The target is an SCP2 domain-containing protein from Vagococcus.

Target sequence: MLEERRKAEMISHELLRYFFTQRTKGIQMSIVFEDNQFVVTVQGEMANSPQDLEDFTWLLSVERDPDLDEYAEGLVGTHHEAEDFALLGIMTDKAEVDFTEGKLTVKLYRAFLFQK

Starting minibinder: PSEEEIKTMLIRELLRKFIRVQPLVAEDEEDEETKKELKKAIERLYELIELIEREFPDLDISYDPETGQLNIRNKDAN

The predicted pose of the binder on its target:
């Protein structure tokens, strides 16, 4: 469970960085730890849909690879935008992205794997 | 370190403390030791929020224990 808290911290930080690059006015964040997964939700108010939202969404959809968790963890925040978001996709099972009425909502899902 | 680097470091620490206070499924919230540690963790979260707002007065940060939400708002934004 401590390892999953560390993953949640890193995932949340990189997701929050995306919102900061979009000049959001207000950001709301929640993290829910369930029996078999955690869900990170970030919502931000912004005047216009991000120009790179489609690319961002596509990079988040990269298939999760648990064998690369430590590799991705070591590289997140050290690269330029596109590579960082693909690393988020590698660490998460599912991403939901919605922009409606000046509010961007991103939800990232990560299942707990059997603990060693 | 630059002002932006300092802000980045403080936001990262904010997220660490925010995650620390989130309820975990198997945690016994009625256990006295668990209650004490959670109260301390919440106090540390509020202390960090105060520090960040002092260092970056354009930020308004709040934590809502009823919903578990963290809010970050730029006071300069319209």
């Amino acid at each position: 469970m401590l390892e999953e808290r560390r993953k949640a911290e890193m995932i949340s930080h990189e997701l929050l960085r995306y919102f900061f690059t979009q000049r959001t006015k207000g950001i709301q964040m929640s993290i829910v730890f369930e029996d078999n997964q955690f869900v990170v939700t970030v919502q931000g108010e912004m005047a216009n849909s991000p120009q790179d939202l489609e690319d961002f969404t596509w990079l988040l959809s990269v298939e999760r690879d648990p064998d690369l968790d430590e590799y991705a963890e070591g590289l997140v925040g050290t690269h330029h935008e596109a590579e960082d978001f693909a690393l988020l996709g590698i660490m998460t099972d599912k991403a939901e992205v919605d922009f409606t009425e000046g509010k961007l909502t991103v939800k990232l899902y990560r299942a707990f794997l059997f603990q060693k | 370190p630059s002002e932006e680097e300092i802000k980045t470091m403080l936001i990262r620490e904010l997220l660490r403390k925010f995650i620390r206070v989130q309820p975990l499924v198997a945690e016994d919230e009625e256990d006295e030791e668990t209650k004490k540690e959670l109260k301390k963790a919440i106090e540390r979260l509020y202390e960090l929020i105060e520090l960040i707002e002092r260092e970056f007065p354009d930020l308004d940060i709040s934590y809502d224990p009823e919903t578990g939400q963290l809010n970050i708002r730029n006071k300069d934004a319209n």

All structures and binding outcomes here are computed predictions, not observations.

## Round 1: Phe18

The binder's Phe18, on its first helix, rests against target Met29 and Ile31. Is tyrosine in its place predicted to strengthen or weaken binding? Neither; predicted binding stays about the same. Tyrosine contacts target Ser30 and Ile31 and hydrogen-bonds to the Ile31 backbone, perhaps just offsetting the lost Met29 contact. Phenylalanine stays.

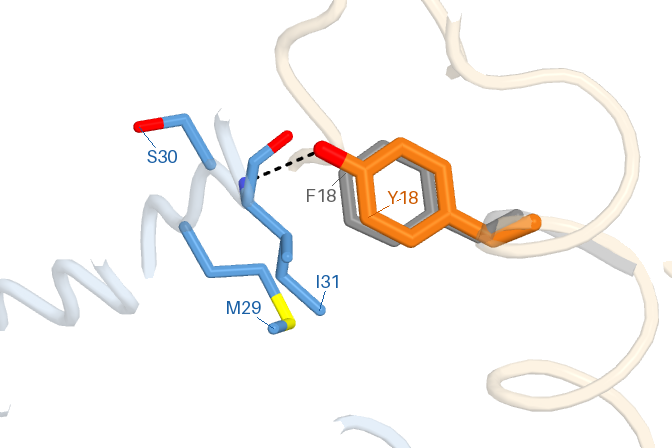
Tyrosine in place of Phe18 near target Met29, Ser30 and Ile31, with the old side chain gray, the new orange and target residues blue. Dashes in these pictures mark polar contacts in a single prediction; the text follows the consensus of the predictions, so the two can differ.

## Round 2: Arg73

Tighter or looser predicted binding with histidine in place of Arg73, a binder strand residue salt-bridged to target Glu45? Neither, really. Histidine trades the bridge for a hydrogen bond to the backbone of target Lys25, apparently an even exchange. Arginine stays.

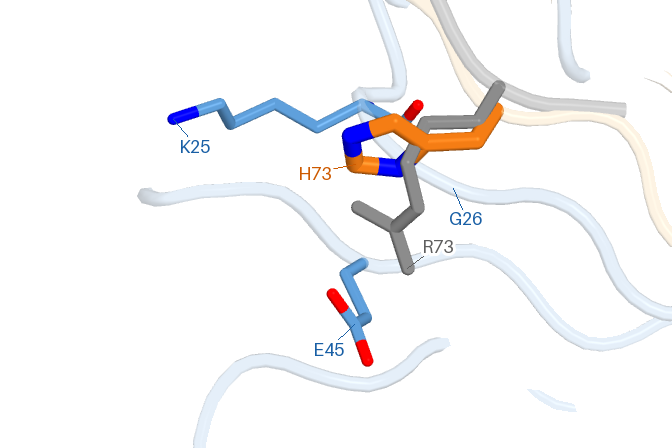
Histidine in place of Arg73, with target Lys25, Gly26 and Glu45.

## Round 3: Gln22

What is the verdict on asparagine in place of the binder's Gln22, which leans on target Phe33? Detrimental, by prediction. Asparagine hydrogen-bonds to the backbone of target Ile31 but loses Phe33, probably because it is too short. Glutamine stays.

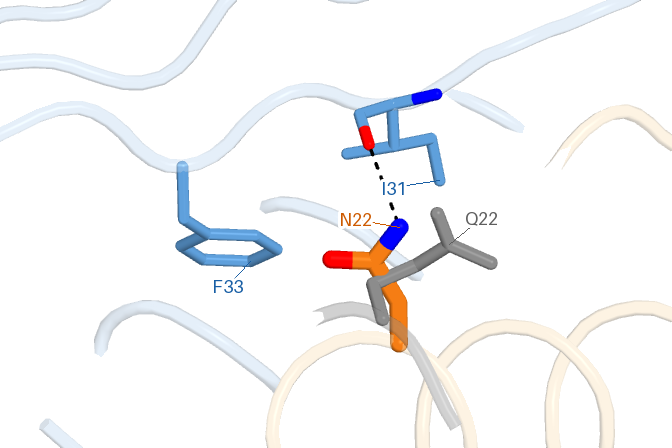
Asparagine in place of Gln22, with target Ile31 and Phe33.

## Round 4: Arg20

The binder's Arg20 only grazes target Arg5. Does methionine there strengthen or weaken predicted binding? It makes little difference. Methionine is just as marginal a contact, which may explain why removing the positive charge gains nothing. It is not kept.

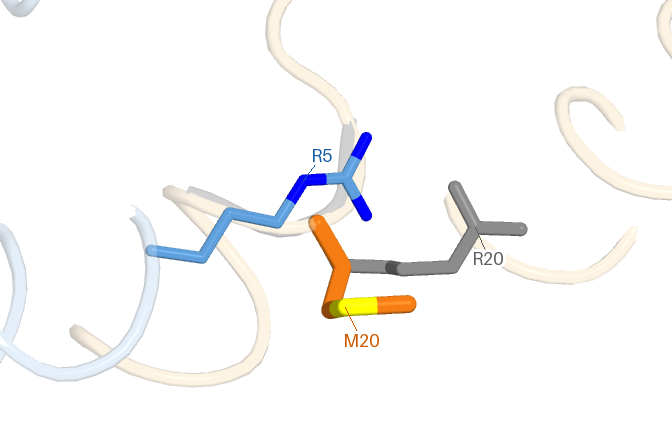
Methionine in place of Arg20, near target Arg5.

## Round 5: Arg12 and Leu15

The binder's Arg12 lies against target His13, while Leu15 nestles among target Ser12, His13, Leu16 and Met29. Tighter or looser with leucine in place of Arg12 and methionine in place of Leu15? Looser, the prediction says. Leucine retains His13, but methionine reaches only Leu16 and Met29, and contacts with target Ala8 and Glu9 slip. Either change could be responsible, and both are dropped.

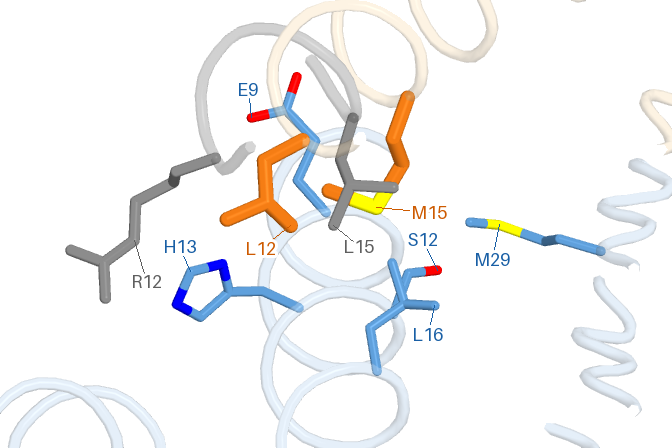
Leucine in place of Arg12 and methionine in place of Leu15, with target Glu9, Ser12, His13, Leu16 and Met29.

## Round 6: Val25 and Leu70

The binder's Val25 touches target Glu34 and Asp35, and Leu70 pairs backbones with target Met29. What is the verdict on phenylalanine in place of Val25 with alanine in place of Leu70? It is predicted to be detrimental. Phenylalanine touches only Asp35. Alanine preserves its backbone bond, but the one between binder Asn74 and target Lys25 disappears. The strand pairing may be loosening, though neither change can be singled out. Neither is kept.

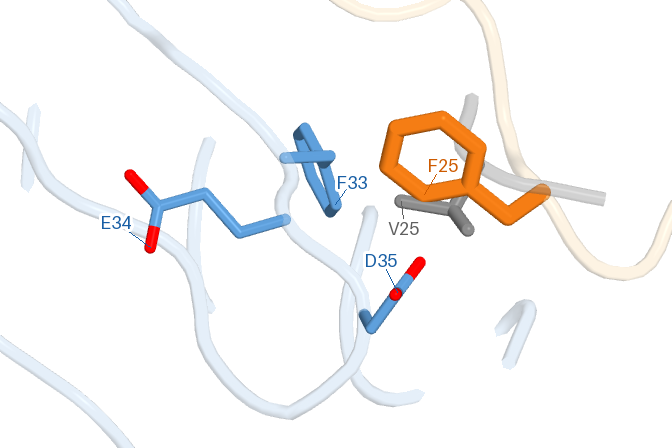
Phenylalanine in place of Val25, with target Phe33, Glu34 and Asp35.

## Round 7: Ile19

The binder's Ile19 sits among target Arg5, Ala8, Glu9, Ile31 and Phe33. Is valine in its place predicted to strengthen or weaken binding? To strengthen it. Valine keeps all those neighbours except Ile31. The contacts alone don't explain the gain, though a smaller side chain may fit this crowded spot more easily. Val19 joins the running best.

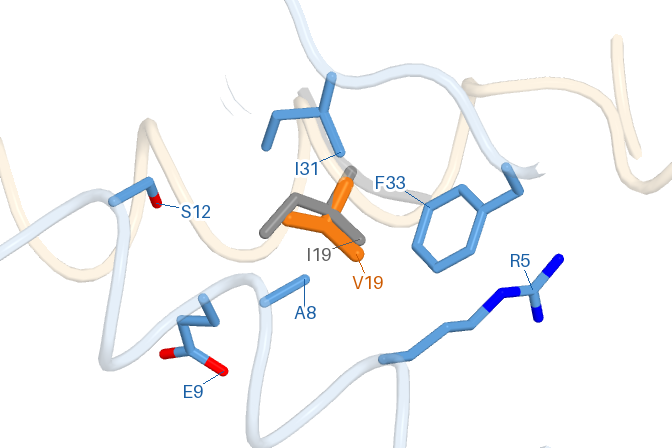
Valine in place of Ile19, with target Arg5, Ala8, Glu9, Ser12, Ile31 and Phe33.

## Round 8: Phe18

Tighter or looser with isoleucine in place of the binder's Phe18, now lying across target Met29, Ser30 and Ile31? About the same, as modelled. Isoleucine holds only Ile31, but binder Pro23 gains target Arg5 and Phe33 as nearby contacts reshuffle, possibly compensating. Phenylalanine stays.

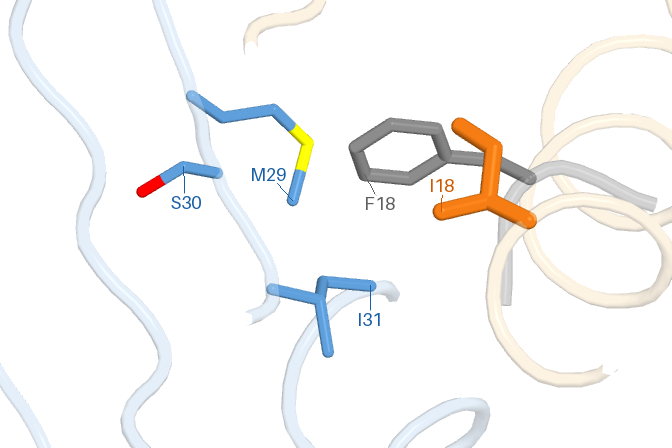
Isoleucine in place of Phe18, with target Met29, Ser30 and Ile31.

## Round 9: Leu15

How does tyrosine fare in place of the binder's Leu15, which fits against target His13, Leu16 and Met29? It is predicted to be highly detrimental. No reliable bound arrangement emerges, plausibly because the large ring cannot fit between the target's helix and strand. Leucine stays.

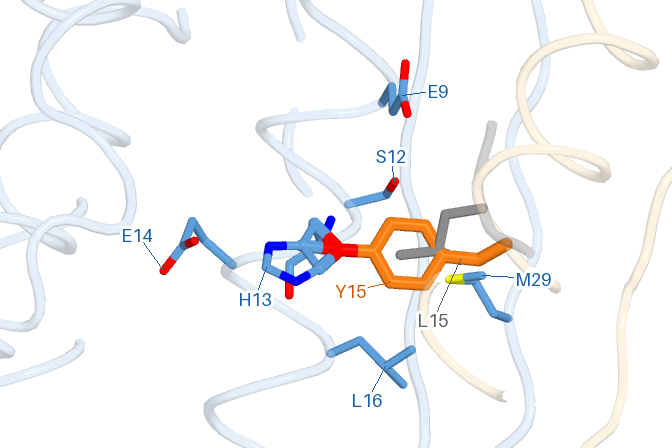
Tyrosine in place of Leu15, with target Ser12, His13, Leu16 and Met29.

## Round 10: Arg12

Does lysine in place of the binder's Arg12, next to target His13, strengthen or weaken binding? It is predicted to weaken it. Lysine still touches His13, while binder Val25 loses target Asp35. The contacts offer no clear cause, but positive charge alone seems insufficient. Arginine stays.

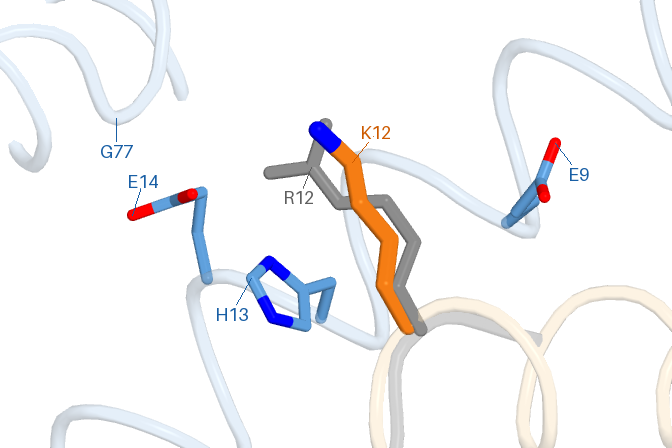
Lysine in place of Arg12, with target Glu9, His13 and Glu14.

## Round 11: Arg12

Tighter or looser when leucine alone replaces the binder's Arg12 against target His13? Looser, by prediction. Leucine touches His13 and adds target Phe20, but binder Arg16 loses target Glu9, and Val19 loses target Arg5 and Ala8. The helix seems to gain at one end at the other's expense. Arginine stays.

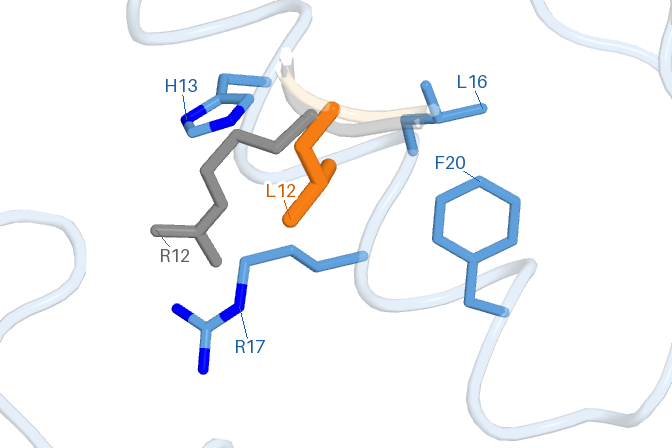
Leucine in place of Arg12, the old binder overlaid on the new pose, with target His13, Leu16, Arg17 and Phe20.

## Round 12: Pro23

What is the verdict on isoleucine in place of the binder's Pro23, which just brushes target Phe33? Beneficial, as computed. Isoleucine settles against target Arg5 and Phe33, taking over from binder Leu24, and Gln22 gains a hydrogen bond to the target's Ile31 backbone. Better nonpolar coverage probably helps, as may removing a proline from the helix. Ile23 is carried forward.

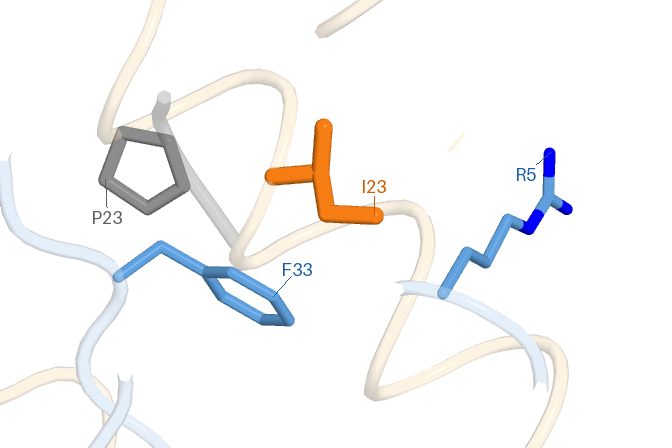
Isoleucine in place of Pro23, with target Arg5 and Phe33.

## Round 13: Ile72

The binder's Ile72 touches target Leu16 and pairs backbones with target Ile27. Is valine there predicted to strengthen or weaken binding? To weaken it. The backbone bond survives, but valine touches target Phe20 instead of Leu16, and binder Ile11 loses Phe20. The shorter side chain likely underfills this hydrophobic patch. Isoleucine stays.

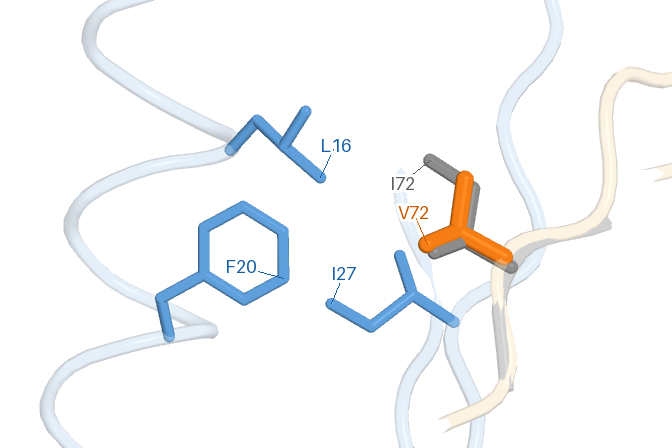
Valine in place of Ile72, with target Leu16, Phe20 and Ile27.

## Round 14: Glu27 and Ile72

The binder's Glu27 has no lasting target contact, while Ile72 meets target Leu16 and Ile27. Tighter or looser with tyrosine in place of Glu27 and valine in place of Ile72? Looser than the running best, as predicted by the model. Tyrosine reaches target Met1, Arg5 and Phe33, and valine rests on Ile27, but the binder shifts, and its Arg12 and Leu15 leave target His13. Tyrosine's new contacts apparently cannot rescue a design carrying Val72. Both changes are dropped.

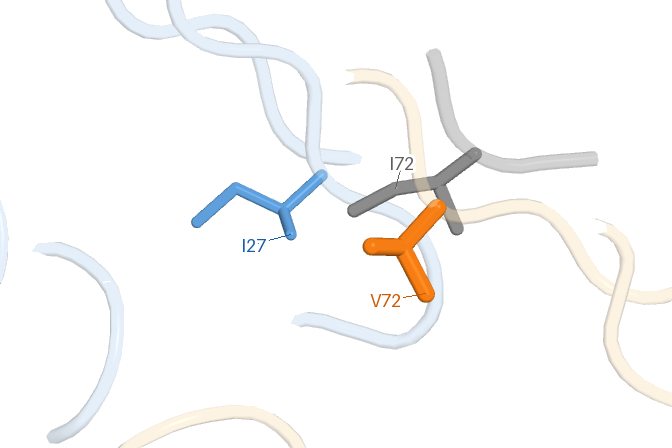
Valine in place of Ile72, the old binder overlaid on the new pose, with target Ile27.

## Round 15: Arg12 and Leu70

The binder's Arg12 meets target His13, and Leu70 shares a backbone hydrogen bond with target Met29. What is the verdict on serine in place of Arg12 with tyrosine in place of Leu70? Severely detrimental, by prediction. The binder finds no convincing placement. Losing arginine fits earlier setbacks, and tyrosine may crowd the strand, but their effects cannot be separated. Neither is kept.

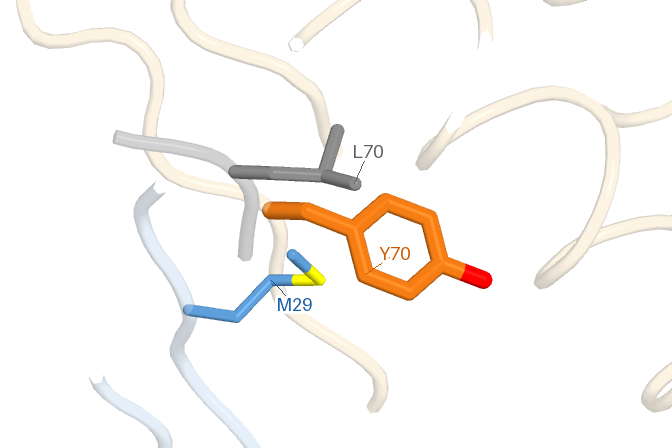
Tyrosine in place of Leu70, with target Met29.

## Round 16: Leu48 and Arg73

The binder's Leu48, on its second helix, makes no regular target contact, and Arg73 now lies near the like-charged target Lys25. Do glutamine in place of Leu48 and tyrosine in place of Arg73 strengthen or weaken binding? They are predicted to strengthen it. Glutamine stays off the interface, while tyrosine lies against Lys25 and hydrogen-bonds to it. Exchanging repulsion for contact is a plausible reason, though glutamine could contribute indirectly. Both are kept.

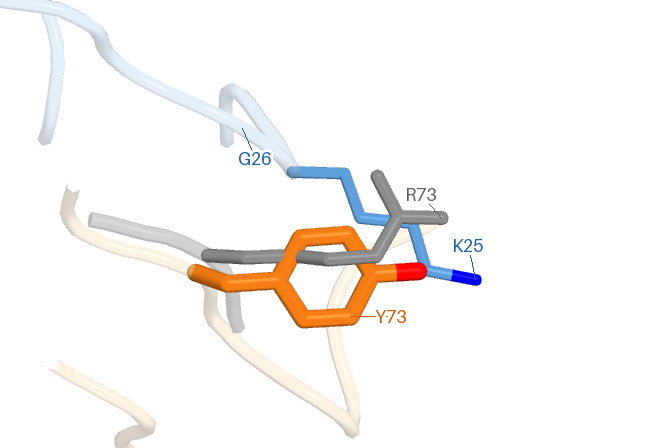
Tyrosine in place of Arg73, with target Lys25 and Gly26.

## What the target wants

The best design carries Val19, Ile23, Gln48 and Tyr73, and is predicted to bind far better than the starting one.

Final sequence: PSEEEIKTMLIRELLRKFVRVQILVAEDEEDEETKKELKKAIERLYEQIELIEREFPDLDISYDPETGQLNIYNKDAN

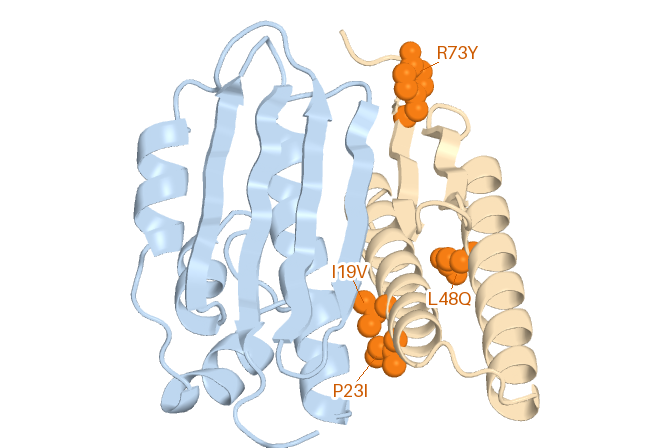
The final complex, with the target pale blue, the binder pale orange and changed side chains as orange spheres.

Along the binder's first helix, the predictions favor closely fitted nonpolar side chains: leucine at 15 against target His13 and Met29, valine at 19 among target Arg5, Ala8, Glu9 and Phe33, and isoleucine at 23 over Arg5 and Phe33. They also favor arginine at 12, which hydrogen-bonds to His13 in the final model, and glutamine at 22, long enough to reach Phe33. Position 18 tolerates tyrosine or isoleucine, and position 20 tolerates methionine.

On the binder's strand, they favor keeping the backbone bonds from positions 70, 72 and 74 to target Met29, Ile27 and Lys25, with isoleucine at 72 covering target Leu16 and Phe20. Tyrosine at 73 appears to suit Lys25, though it is tested only alongside Gln48.

The predictions argue against a bulky ring at 15, replacing Arg12, and shortening Gln22 or Ile72. Extra contacts are no guarantee of improvement, especially when the helix gives up its hold on target Glu9 or His13 to make them.